Mutating a nanobody against a PepSY domain-containing protein

Target, a PepSY domain-containing protein from Xanthomonadaceae: MKSLCAGAALGLAVAAAPAAADPSNKWRIEISSDADSAGTIVFELLPVGGEPIAVAVQVPDETDENDVADLIRDTMEAQLAGRYSVEVDDGEDVLVKKLDGAADFDLRVRESTVADLGINLDRE

Starting nanobody: QVQLQESGGGLVQAGGSLRLSCAASGSTSSIYIMGWYRQAPGKEREFVAAIFSNGLILYADSVKGRFTISRDNAKNTVYLQMNSLKPEDTAVYYCAVHLRGRPGGWYWGQGTQVTVSS

In silico complex, binder last:
């Protein structure tokens, strides 16, 4: 009767690329603290129906939150050239907007080695 | 409008060097980013290097230590010095510039071929 799980070969669901969880035409990256260490923040953009795009941002030690936002903006703008608009808003927020003709996208922090850096992502 | 003129591509032996140049003309006062991108046959275009008006310089990991980006602000010209070239560097190299305050404000050159023979 409990045939439900027979857990048959369930481990195959892995192959799929990560699905865009909450795609949007615009995302806000909020930086809420200074960087307490040097490190790398890796963002991942996933356009609906497209390939993931990883953007690695190198952050020096003792970088304040506005300068972290500037580094994220600059790195993303250069690496996403021609596909997204990336701007700093309010000094420590970074707005990432798709350009016309592009698909909505998901955005996440895949990893960060910067100690105690406050990062929050909001769909807009 | 911005127009880009690339030069300096060519055929070179592995281990050799090339210097690419890209002159920007037109409405250049708001250029914020000048950069190099490349596309090999059958592959997506990839970032190579960029230099920003505030002095920030970024390199793709695959070219760090071998390539050097620089600019001449008076001429609105960006350069890519490519040393220790490998066959894997073979691609069409594109110059691109970004104008601050323009959503999606990227302008692209037509590309210059770099071929590295083994």
């Amino acid at each position: 009767m409990k045939s439900l799980c027979a857990g048959a070969a369930l481990g195959l669901a892995v192959a799929a690329a990560p699905a865009a969880a909450d795609p949007s035409n615009k995302w806000r990256i909020e930086i809420s603290s200074d960087a307490d260490s040097a490190g790398t923040i890796v963002f991942e953009l996933l356009p609906v129906g497209g390939e993931p795009i990883a953007v690695a941002v190198q952050v020096p030690d003792e970088t304040d939150e506005n300068d972290v936002a500037d580094l994220i903006r600059d790195t993303m703008e250069a690496q996403l050239a021609g596909r997204y608009s990336v701007e700093v808003d309010d000094g420590e927020d970074v707005l990432v907007k798709k350009l016309d003709g592009a698909a909505d996208f998901d955005l996440r922090v895949r990893e960060s080695t910067v100690a105690d850096l406050g990062i929050n992502l909001d769909r807009e | 409008q911005v127009q880009l003129q690339e030069s300096g591509g060519g055929l070179v032996q592995a281990g050799g060097s090339l210097r690419l140049s890209c002159a920007a003309s037109g409405s250049t006062s708001s250029i914020y980013i000048m950069g190099w991108y490349r596309q090999a046959p059958g592959k997506e275009r990839e970032f190579v290097a960029a230099i920003f008006s505030n002095g920030l310089i970024l390199y793709a990991d695959s070219v760090k230590g071998r390539f050097t980006i620089s600019r001449d602000n008076a001429k609105n010209t960006v350069y890519l010095q490519m040393n220790s070239l490998k066959p894997e560097d073979t691609a069409v190299y594109y110059c691109a510039v970004h104008l601050r305050g323009r959503p999606g404000g990227w302008y692209w050159g037509q590309g210059t071929q770099v071929t590295v023979s083994s």

The site centres on a target helix carrying Leu71, Arg73, Asp74, Thr75, Glu77, Ala78 and Gln79, followed by loop residues Ala81 and Gly82. Numbering runs sequentially along each chain, without an antibody scheme. All structures and effects on binding here are computer predictions, not laboratory measurements.

Each variant is built on and compared with the reference, the best design so far. Mutated residues are always the binder's, and the partners they touch are the target's.

What does N54R + R100M do? Asn54 in CDR2 grazes Asp74, while Arg100 in CDR3 has no lasting partner.

Result: The variant comes out far behind in the prediction, with no reliable pose. Arginine might seem suited to an aspartate, but its bulk may not fit here, or losing Arg100 may matter indirectly.

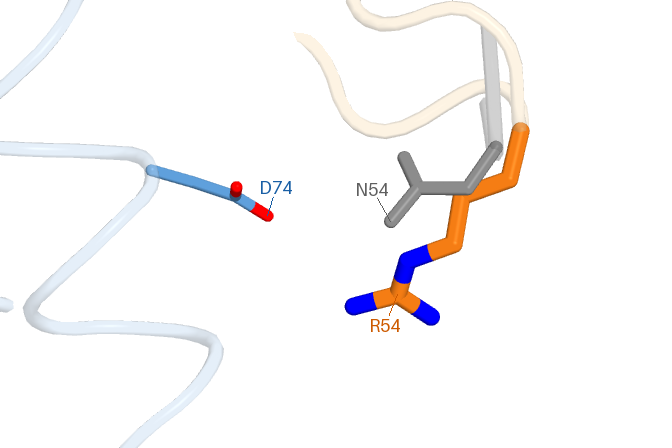
N54R overlaid on the reference pose near Asp74, with the old side chain gray, the new one orange and target residues blue. These views use one predicted model apiece and draw its polar contacts as dashes; only those that persist from model to model count as bonds in the text.

How does Y32W + L58I fare? Tyr32 in CDR1 rests against Asp74, and Leu58 in CDR2 against Thr75.

Result: The prediction is about level, so the reference stays. Trp32 spreads across Arg73, Asp74 and Glu77, and Ile58 keeps Thr75. Wider contact brings no evident gain.

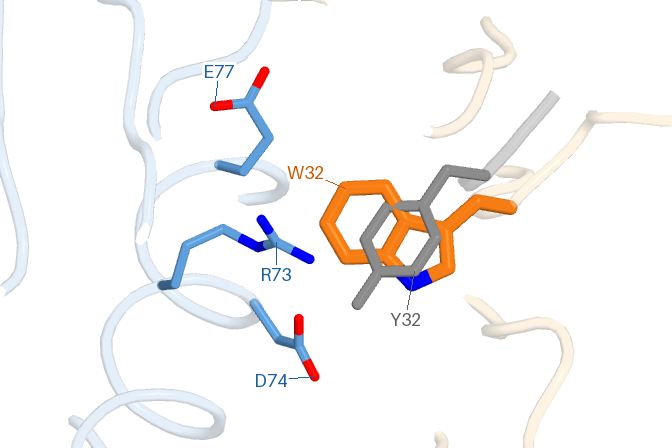
Y32W with target Arg73, Asp74 and Glu77.

What about P103D + G104I in CDR3? Pro103 makes no regular contact, and Gly104 only brushes Leu99.

Result: Little changes, and the reference stands. Neither new residue settles against the target, which probably explains the tolerance.

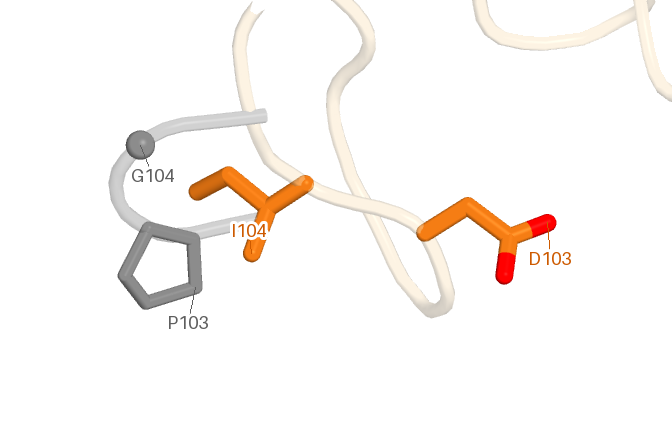
P103D + G104I, with the old binder overlaid on the new pose and no target residue close enough to draw.

What follows from Y32H + G104S? Tyr32 lies against Asp74, and Gly104 skims Leu99.

Result: This variant roughly ties with the reference and is not kept. His32 hardly reaches Asp74, Ser104 has no stable partner, and binder Trp106 loses its hydrogen bond to Glu77. These losses apparently cost little.

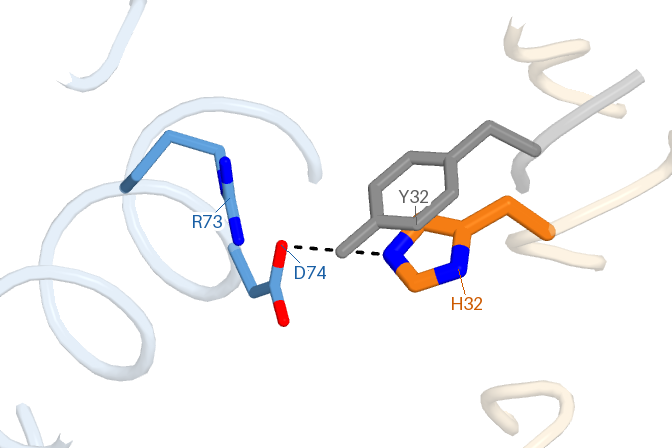
Y32H beside target Arg73 and Asp74.

How does F52L + N54S compare? In CDR2, Phe52 presses on Asp74 and Asn54 lightly touches it.

Result: The pair comes out ahead in the prediction and becomes the reference. Leu52 still meets Asp74, while Ser54 sits clear. Smaller side chains may let the loop settle more easily against the helix, though either mutation could be responsible.

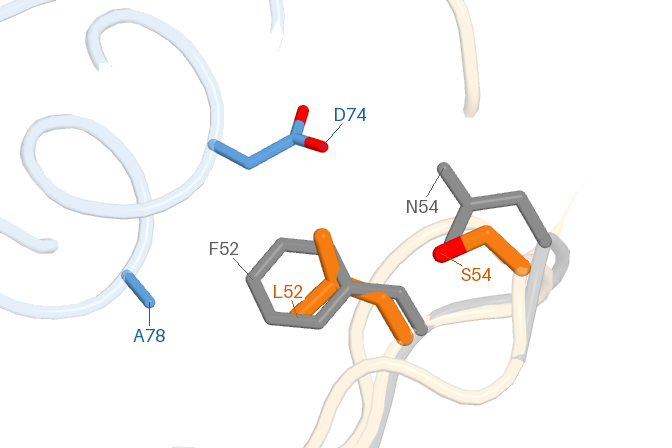
F52L + N54S near target Asp74 and Ala78.

What happens with L52R + L58Y? Leu52 sits on Asp74, and Leu58 now just grazes Asp74, Thr75 and Ala78.

Result: The prediction puts it far behind and yields no dependable pose. Both replacements are larger and more polar, so crowding against the helix could outweigh any attraction between arginine and aspartate.

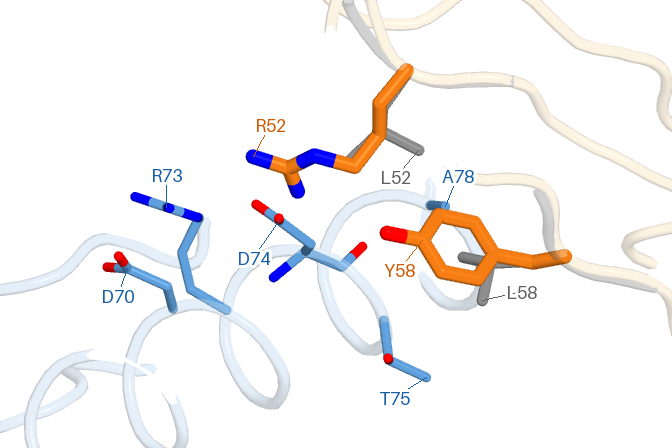
L52R + L58Y overlaid on the reference pose, with target Asp70, Arg73, Asp74, Thr75 and Ala78.

Where does H98Y + W106I land? Both CDR3 residues lie against Glu77 and hydrogen-bond to it, and Trp106 also covers Ala81.

Result: It lands behind in the prediction. Tyr98 bonds to the backbone of Glu77, and Ile106 keeps only Ala81. Binder Tyr32 moves its hydrogen bond from Asp74 to Glu77, while binder Ile33 shifts the opposite way. The rearrangement probably cannot replace tryptophan's broad ring and NH donor.

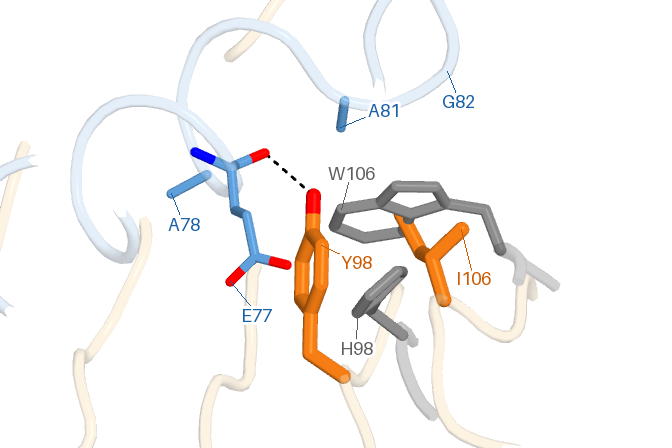
H98Y + W106I with target Glu77, Ala78, Ala81 and Gly82.

What is the effect of L52F + W106P? Leu52 contacts Asp74, while Trp106 spans Glu77 and Ala81 and bonds to the glutamate.

Result: The variant comes out behind. Phe52 still meets Asp74, but Pro106, which cannot donate a hydrogen bond, only skims Glu77 and Ala81. Both the lost tryptophan and the restored bulk at 52 may contribute.

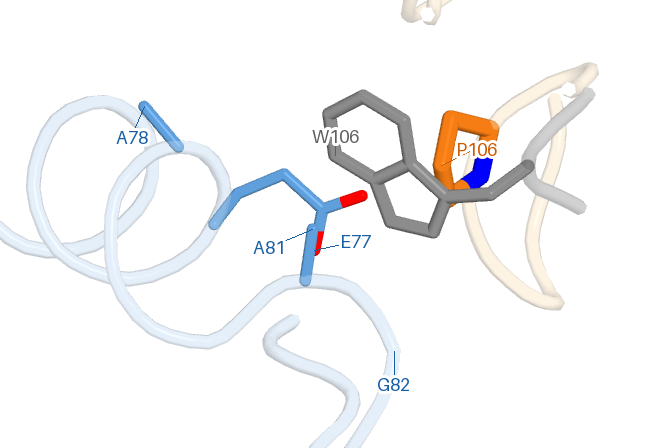
W106P with target Glu77, Ala78, Ala81 and Gly82.

How about I33L + G104D? Ile33 in CDR1 nestles against Glu77 and Ala78, and Gly104 brushes Leu99.

Result: In the prediction, this pair falls behind. Leu33 holds Ala78 but loses Glu77, and Asp104 finds no partner. Isoleucine's branching may fit better, or the added negative charge may suit this acidic target poorly.

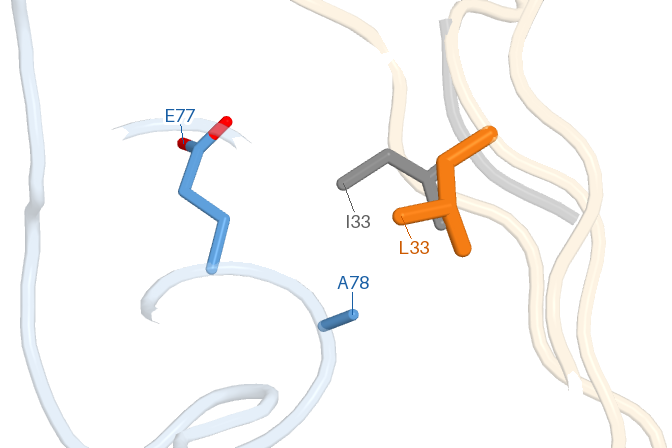
I33L beside target Epitope residues Glu77 and Ala78.

What does S30R + L52V bring? Ser30 in CDR1 has no consistent contact, and Leu52 rests on Asp74.

Result: The prediction puts it ahead, making it the new reference. Val52 keeps Asp74, binder Tyr32 gains Glu77, and binder Leu56 gains Leu71. The shorter valine may let its neighbours close in. Arg30 has no steady partner, although long-range attraction to the acidic surface could help.

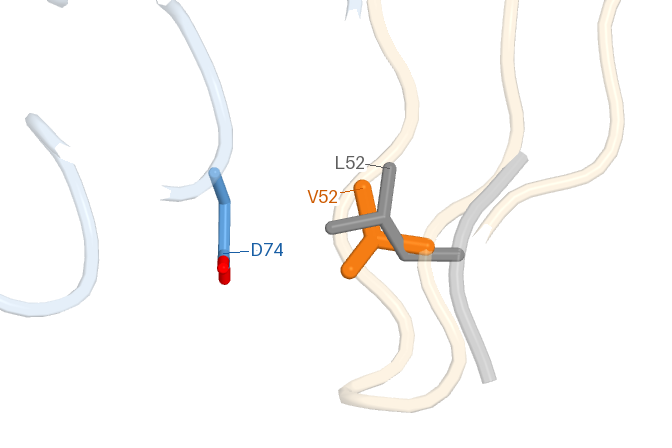
L52V next to target Asp74.

How does A50S + H98Q perform? Ala50 in CDR2 lightly touches Ala78, and His98 now leans on Glu77 without a hydrogen bond.

Result: It comes out far behind, without a trustworthy pose. A hydroxyl may be unwelcome opposite Ala78's methyl group, or the flexible glutamine may fit poorly beside Glu77.

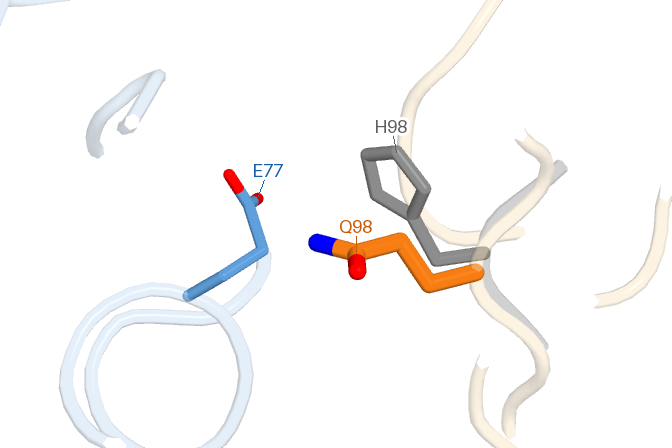
H98Q overlaid on the reference pose beside target Glu77.

What comes of Y32F + A50R? Tyr32 now hydrogen-bonds to Arg73 and Asp74 and lies against both and Glu77. Ala50 grazes Ala78.

Result: The variant drops far behind in the prediction, and its pose is uncertain. Phenylalanine lacks the bonding hydroxyl, but earlier replacements at 32 were tolerated, so a bulky charge at 50 is the likelier cause.

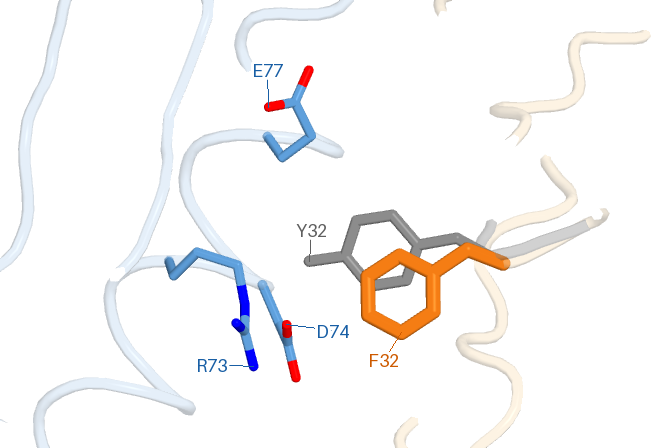
Y32F overlaid on the reference pose with target Arg73, Asp74 and Glu77.

And V52F + W106Y? Val52 touches Asp74, while Trp106 bonds to Glu77 and covers it along with Ala78, Ala81 and Gly82.

Result: This one trails far behind, with no convincing pose. Tyrosine may not reproduce tryptophan's shape and bonding geometry, but phenylalanine also returns at 52, so the causes remain entangled.

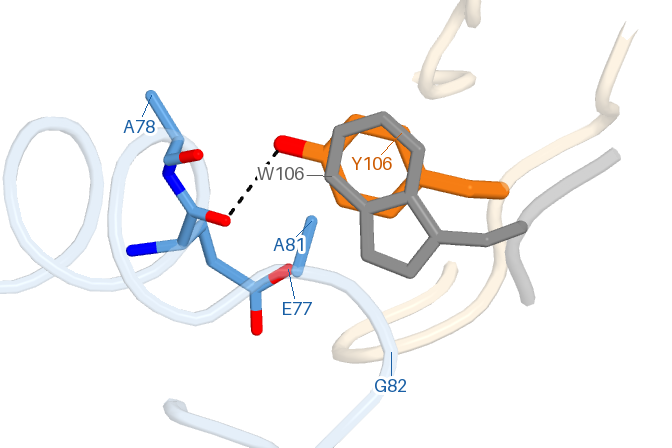
W106Y with target Glu77, Ala78, Ala81 and Gly82.

What does S54T + L58I do? Ser54 now brushes Asp74, and Leu58 sits against Thr75.

Result: The prediction is essentially unchanged, and the reference stays. Thr54 still brushes Asp74, Ile58 adds Gln79, and binder Tyr32 loses Glu77. These conservative swaps seem to trade one contact for another.

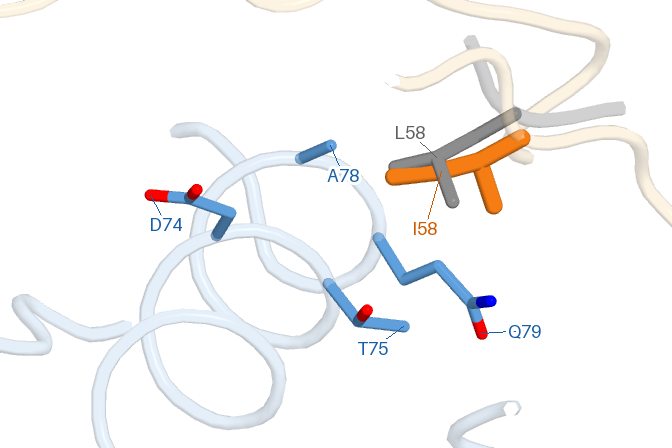
L58I with target Asp74, Thr75, Ala78 and Gln79.

How does A50L + L58W turn out? Ala50 lies at the edge of contact with Ala78, and Leu58 rests on Thr75.

Result: Far behind is where the prediction places it, with no reliable pose. Both side chains grow, suggesting too little room against the helix even for hydrophobic additions.

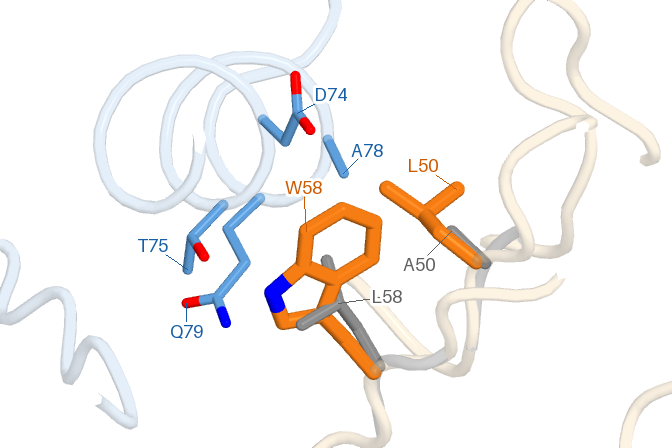
A50L + L58W overlaid on the reference pose with target Asp74, Thr75, Ala78 and Gln79.

What happens with H98N + G105I? His98 leans on Glu77, and Gly105 in CDR3 has no regular partner.

Result: The variant comes out ahead in the prediction and becomes the reference. Asn98 touches and hydrogen-bonds to Glu77. The binder's Gly104 backbone also bonds to Glu77 and its Pro103 reaches Glu87, though its Tyr32 loses Glu77. The short amide may be well placed for the glutamate, while Ile105, without steady contact itself, may reshape the loop.

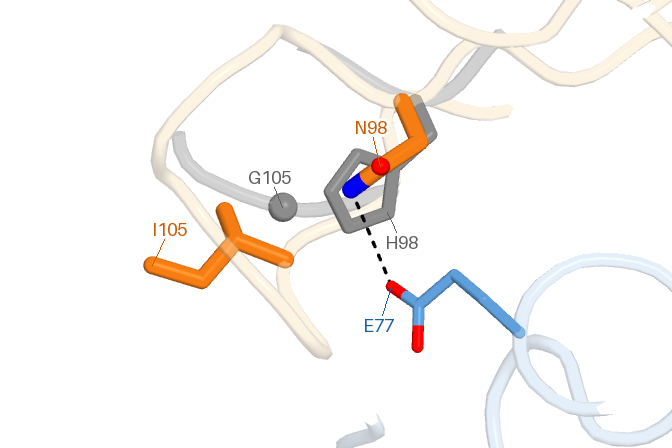
H98N + G105I near target Glu77.

The best design carries S30R + F52V + N54S + H98N + G105I. It comes out far ahead of the start in the prediction, with a confidently modelled interface.

Final nanobody: QVQLQESGGGLVQAGGSLRLSCAASGSTSRIYIMGWYRQAPGKEREFVAAIVSSGLILYADSVKGRFTISRDNAKNTVYLQMNSLKPEDTAVYYCAVNLRGRPGIWYWGQGTQVTVSS

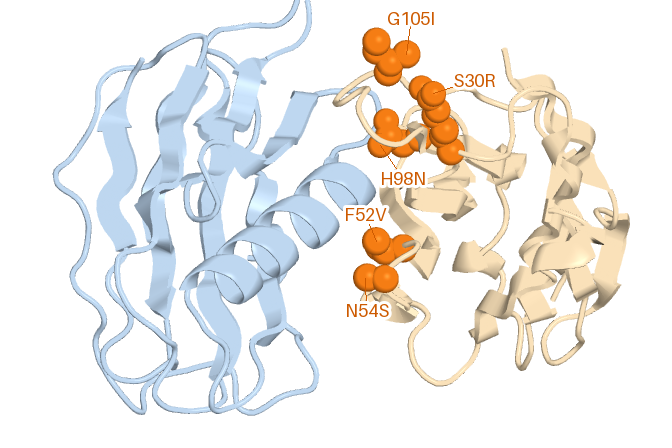
The final complex, with the target pale blue, the binder pale orange and side chains that differ from the start as orange spheres.

The predictions favor hydrogen-bond donors around target Glu77, supplied by the binder's Asn98, Trp106 and Gly104 backbone, with Ile33 packed alongside. Binder Tyr32 bonds to target Arg73 and Asp74, although tryptophan and histidine were tolerated there earlier. Binder framework aromatics, never mutated, cover the helix end: Tyr37 bonds to the Ala78 backbone, Phe47 lies on Ala78 and Gln79, and Tyr37 and Trp108 meet Ala81.

In CDR2, the predictions favor compact side chains: alanine at 50, valine at 52 against target Asp74, serine or threonine at 54, and leucine or isoleucine at 58 against target Thr75, with Leu56 reaching target Leu71. They disfavor variants that replace Ala50 or Trp106, put arginine at 52 or 54, or place large rings at 52 or 58. Every mutation came with a partner, so each preference remains an inference.